Designing a minibinder against a DUF2442 protein from Dyadobacter

The surface we are covering belongs to a DUF2442 domain-containing protein from Dyadobacter. On one side is a stretch rich in proline and histidine. Beside it lie a tryptophan and a short hydrophobic strand, bordered by acidic side chains and a lysine. Our binder, a helical protein of 92 residues, lays its first two helices across this patch.

The target sequence is: MTLTINVTAAEYLSDYKILVKFNDSTQQILDFEDFFIANPHPQHDIYRNKEHFKNFKIEKGTLVWGEDWDLIFPVEQLHAGHIQF

The starting binder is: SELFRRIMKREVVLHVQLLFRDGPYVSEEDKEKFRRFMKKEAEKGKKYGISPEKMFEYAEVVEELLLKYEKFDEELEREVEELFDEFMKKAQ

Every structure and binding effect here is inferred by computation, and none is measured. Each mutant is built on the current lead and compared with it. I will label target residues as such, and all others belong to the binder.

We begin in helix 1 with L3Q, Q17R and R21A. L3 rests on target P40, Q17 grazes target P74 and E76, and R21 hydrogen-bonds to target I5, N6 and K60. The combination is predicted to boost binding and becomes the current lead. Q3 stays on target P40, R17 forms a salt bridge with target E76, and A21 touches only target K60. The new charge pair may outweigh the lost hydrogen bonds, though no substitution is tested alone.

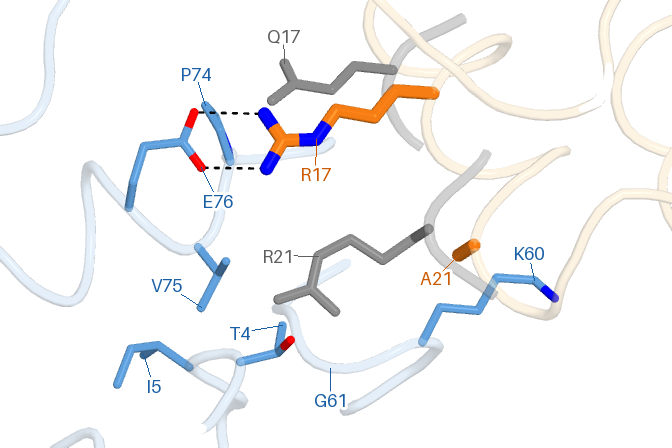
R21A and Q17R near target K60 and E76, with old side chains gray, new ones orange and target residues blue. Only one of the repeated predictions is pictured each time, with dashes for its possible hydrogen bonds; only those that persist from model to model count as bonds in the text.

Next come Q3R, R6E and R17G. Q3 lies on target P40, R6 meets target N39 and F85, and R17 pairs with target E76. Predicted binding is sharply diminished. R3 hydrogen-bonds to the backbone of target A38, but E6 and G17 make no lasting contact. Removing both arginines plausibly hurts against an acidic target, and glycine may also loosen the helix.

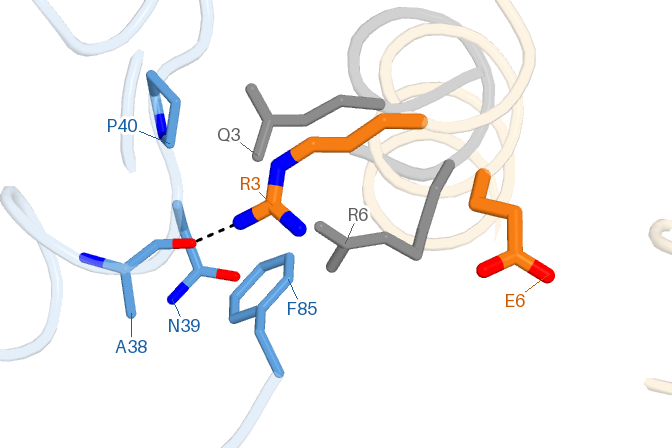
Q3R and R6E beside target A38, N39, P40 and F85.

Now take Q3L, R10L and E11S. Q3 touches target P40, R10 lies against target F35 and F85 while bonding to the backbone of target I72, and E11 hydrogen-bonds to target H44. This mutant is predicted to diminish binding. L3 still meets target P40, but L10 keeps only target F85, and S11 hardly reaches target H44. The lost hydrogen bonds are a likely cost.

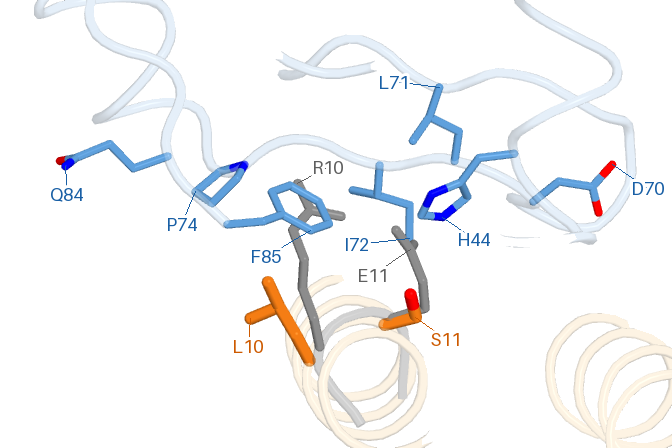
R10L and E11S with target H44, I72 and F85.

L14M changes a leucine in the middle of helix 1 that sits on target I72 and P74. It is predicted to diminish binding greatly. Methionine touches the same residues, but R6 and R10 lose their hydrogen bonds to the target. Perhaps the branched leucine seats the helix in a way that a flexible chain cannot.

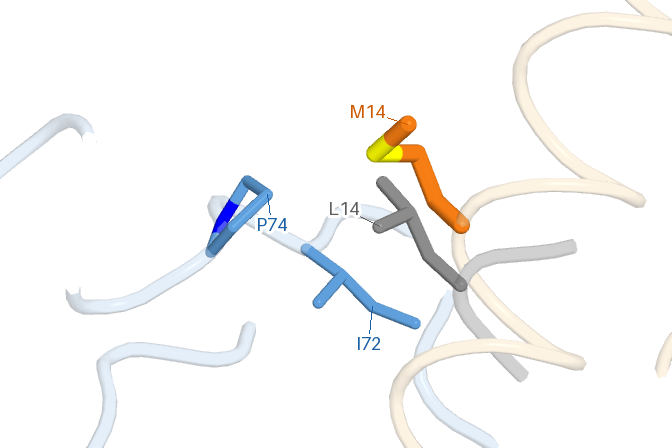
L14M against target I72 and P74.

Further along are L18Y and A21L. L18 nestles among target K60, W69 and I72, and A21 touches that same lysine. The pair diminishes modelled binding. L21 stays on the lysine and Y18 extends to target T62, P74 and V75, yet H15 leaves target I72 and D30 leaves target W69. The extra bulk may displace its neighbours.

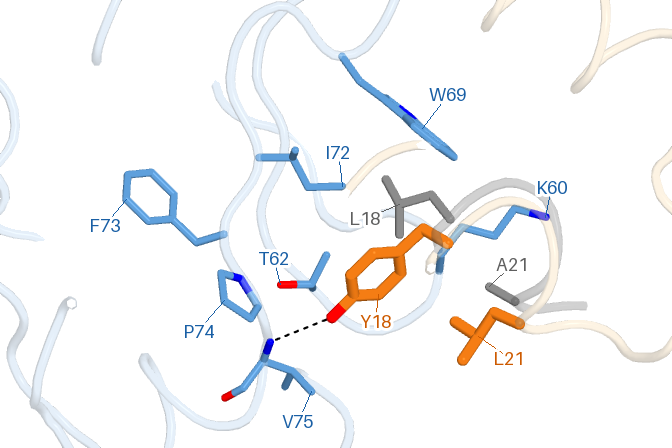
L18Y and A21L among target K60, W69, I72 and V75.

L19M replaces a helix 1 leucine lying against target W69. The prediction is a boost in binding, so M19 joins the current lead. The methionine only brushes the tryptophan, and the contacts do not explain the gain.

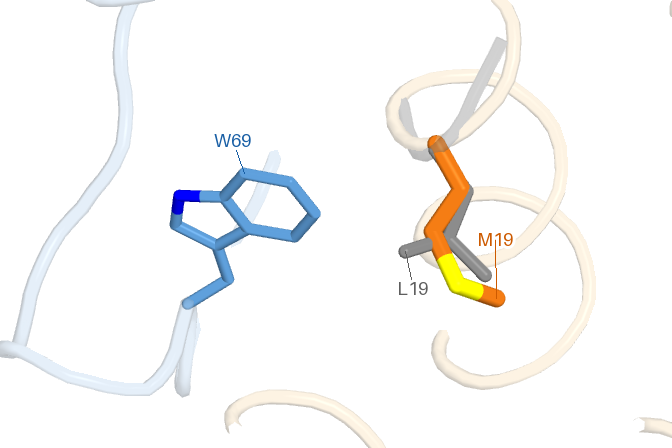
L19M next to target W69.

Q3M, D30K and K33M take us into helix 2 as well. Q3 contacts target A38 and P40, D30 forms a salt bridge with target K60, and K33 bonds to the backbone of target E67. Together they are predicted to diminish binding severely. Both methionines keep nonpolar contacts but give up the hydrogen bonds, and K30 puts a positive charge beside target K60. Repulsion there is a reasonable suspect, although R10 and E11 also lose their bonds to target I72.

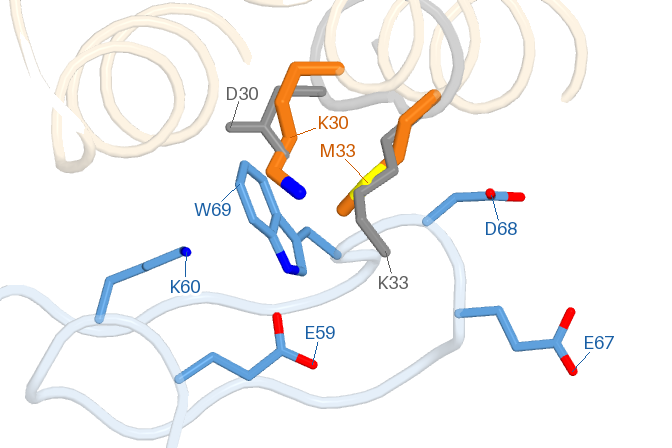
K33M and D30K near target K60, E67, D68 and W69.

Back in helix 1, consider R10I and E11Q. R10 touches target F35, E11 hydrogen-bonds to target H44, and both bond to the backbone of target I72. This pair is predicted to boost binding, and we carry both forward. I10 rests on target F85, while Q11 keeps the backbone bond and lies against target H44 and L71. Neutral side chains may suit this rather hydrophobic spot provided position 11 still reaches the strand, which the earlier serine did not.

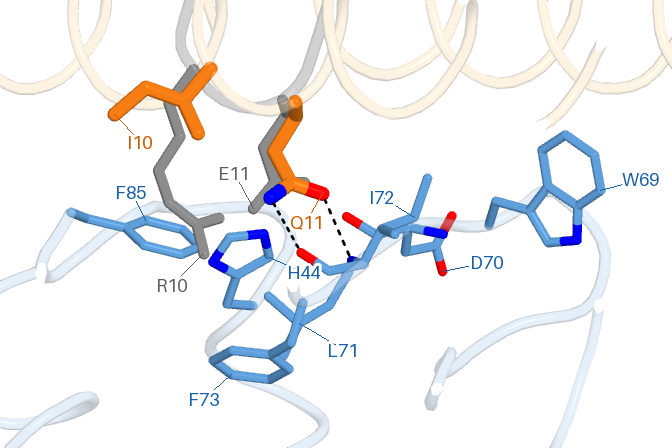
E11Q and R10I with target H44, L71, I72 and F85.

What about F4Y with M8Q? F4 covers target H41 and P42, and M8 just grazes that histidine. The model predicts strongly diminished binding. Y4 and Q8 make much the same contacts as before, so the cause is unclear, though added polarity may be unwelcome here.

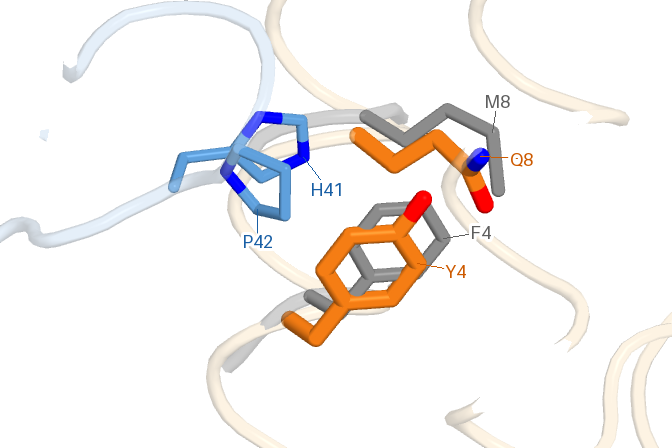
F4Y and M8Q beside target H41 and P42.

Another mutant combines Q11E, M19L and K44Y. Q11 meets target H44, L71 and I72, M19 skims target W69, and K44 in helix 2 leans on target P42. These substitutions are predicted to diminish binding. E11 bonds to target H44 but lets go of the strand, L19 settles on target W69, and Y44 adds target Q43. Undoing parts of two earlier gains may be responsible, but the tyrosine's share cannot be separated out.

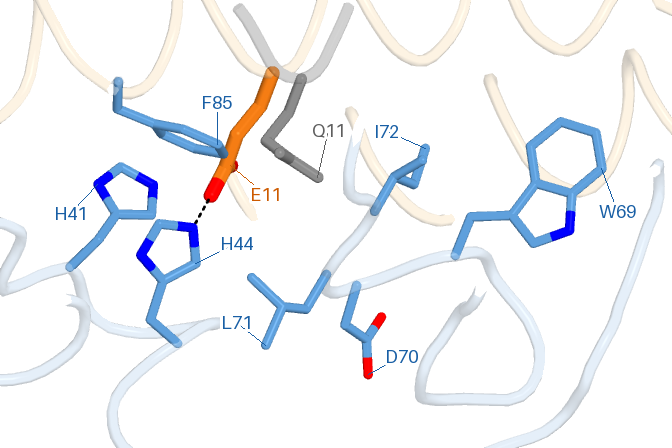
Q11E among target H44, L71 and I72.

Y58F lies in helix 3, where the tyrosine has no persistent contact with the target. Predicted binding is essentially unchanged, and the current lead stays. F58 makes no lasting contact either, so the hydroxyl probably matters little to the interface.

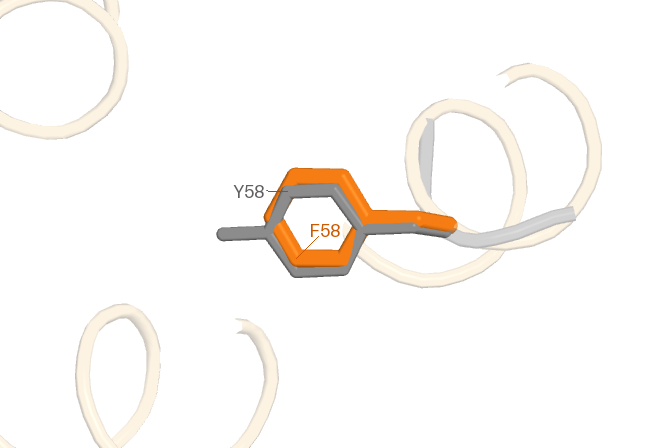
Y58F, with no target residue near enough to draw.

V61A shortens another helix 3 residue outside the interface. It leaves computed binding about level and is not kept. Alanine likewise stays clear of the target, which likely explains the tolerance.

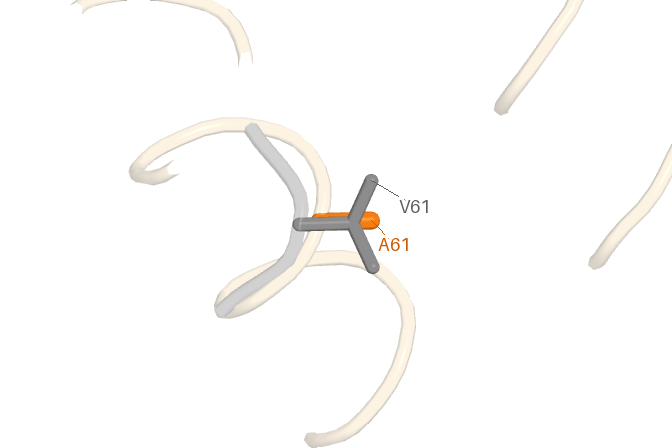
V61A, with no target residue within drawing range.

With F4V we return to the ring covering target H41 and P42. Valine is predicted to diminish binding. It keeps the proline contact but loses the histidine, suggesting that it is too small to span both.

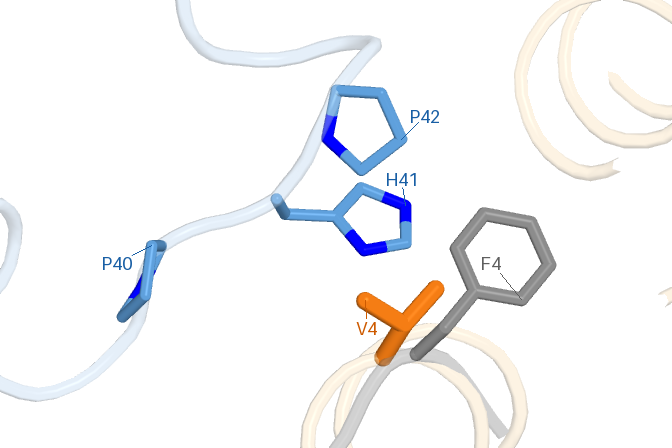
F4V near target P40, H41 and P42.

E74P alters a helix 4 glutamate that has no regular partner on the target. The prediction hardly moves, and the current lead keeps E74. The proline gains no contact. Prolines often disrupt helices, but this position appears to accommodate one.

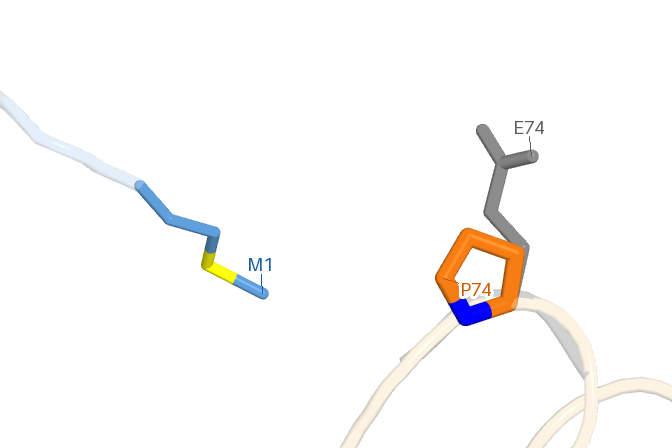
E74P with target M1.

Now we combine I10V, R17E and M19G. I10 sits on target F85, R17 pairs with target E76, and M19 lightly touches target W69. Binding is predicted to be greatly diminished. The binder shifts on the surface, with Q3 and F4 leaving target P40 to P42. V10 moves to target P74, G19 loses contact, and E17 faces the like charge of target E76. Repulsion and a more flexible helix could both contribute.

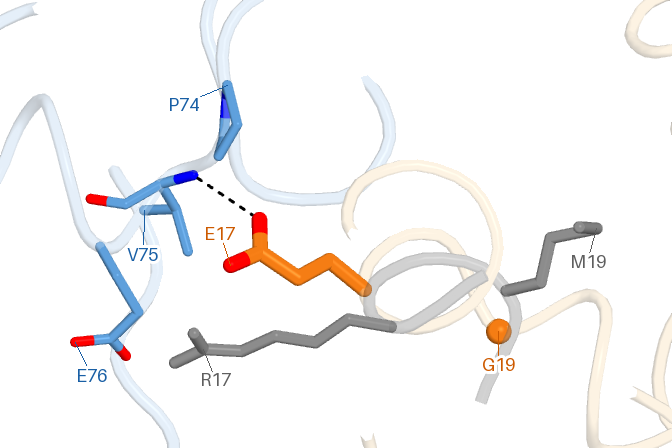
R17E and M19G near target P74, V75 and E76, with the old binder laid onto the new pose.

K44H and K71S change a lysine resting on target P42 and a loop lysine outside the interface. Expected binding stays about the same, so neither is adopted. H44 touches target P42 and Q43, and S71 remains uninvolved. F37 gains contact with target Q43 while Y48 leaves target P42, and these changes may cancel.

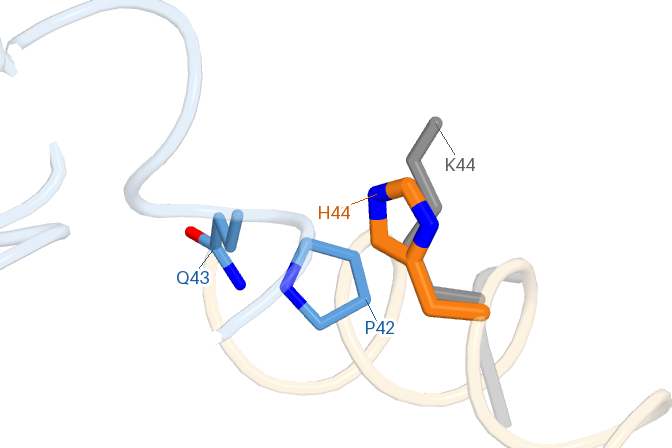
K44H beside target P42 and Q43.

A21Q, D22E and D30W surround target K60, which A21 touches and both aspartates hold through salt bridges. This set is predicted to diminish binding. Q21 keeps its contact and E22, in the loop, keeps its bridge, but W30 retains only the contact with target W69. Losing the charge pair at position 30 is a likely cause, consistent with the mutant containing D30K.

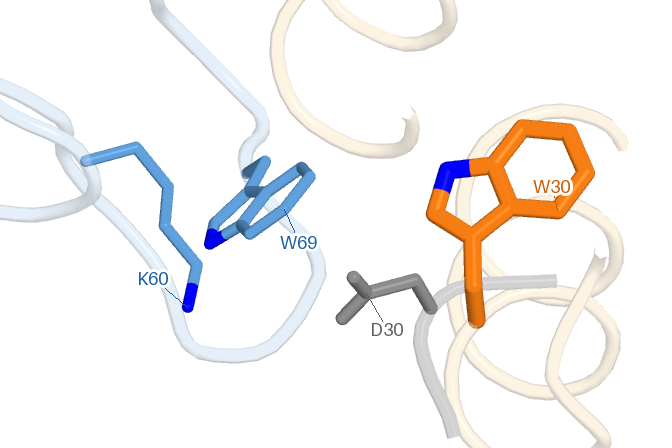
D30W with target K60 and W69.

E41L replaces a helix 2 glutamate that hydrogen-bonds to target H41 and lies against target Q43. It diminishes predicted binding. Leucine keeps only the glutamine contact, which suggests that the histidine benefits from a polar partner here.

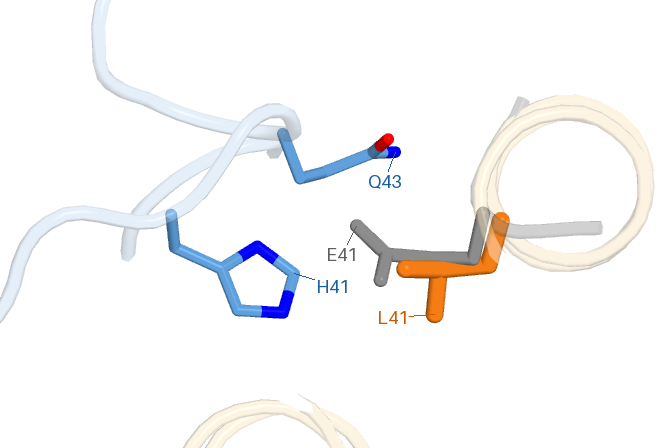
E41L near target H41 and Q43.

The best design overall carries L3Q, R10I, E11Q, Q17R, L19M and R21A, which together are predicted to boost binding greatly over the start.

Its sequence is: SEQFRRIMKIQVVLHVRLMFADGPYVSEEDKEKFRRFMKKEAEKGKKYGISPEKMFEYAEVVEELLLKYEKFDEELEREVEELFDEFMKKAQ

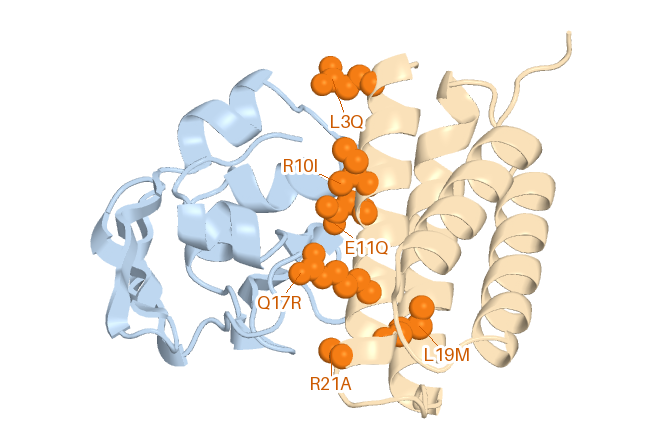
The final complex, with the target pale blue, the binder pale orange and side chains that differ from the start as orange spheres.

So what does this target want? Along helix 1, the predictions favor phenylalanine at 4 over target H41 and P42, and leucines at 14 and 18 around target I72. They favor isoleucine at 10 on target F85 together with glutamine at 11 reaching the target's strand. Methionine at 19 is preferred to leucine for unclear reasons, and alanine suffices at 21.

Around that core, the favored designs complement the target's polar groups. R17 faces target E76, D22 and D30 face target K60, and R6 and E41 hydrogen-bond to target N39 and H41, respectively. H15 on target W69, and R36 and K40 by target D68, also form part of the modelled interface, although they are never varied.

The predictions argue against shrinking F4, putting methionine at 14 or putting leucine at 41. With less certainty, because the substitutions come in groups, they also disfavor like charges beside target K60 or E76, glycine in helix 1, added polarity at 4 and 8, and extra bulk at 18 and 21. The substitutions tried outside the interface offer no predicted gain.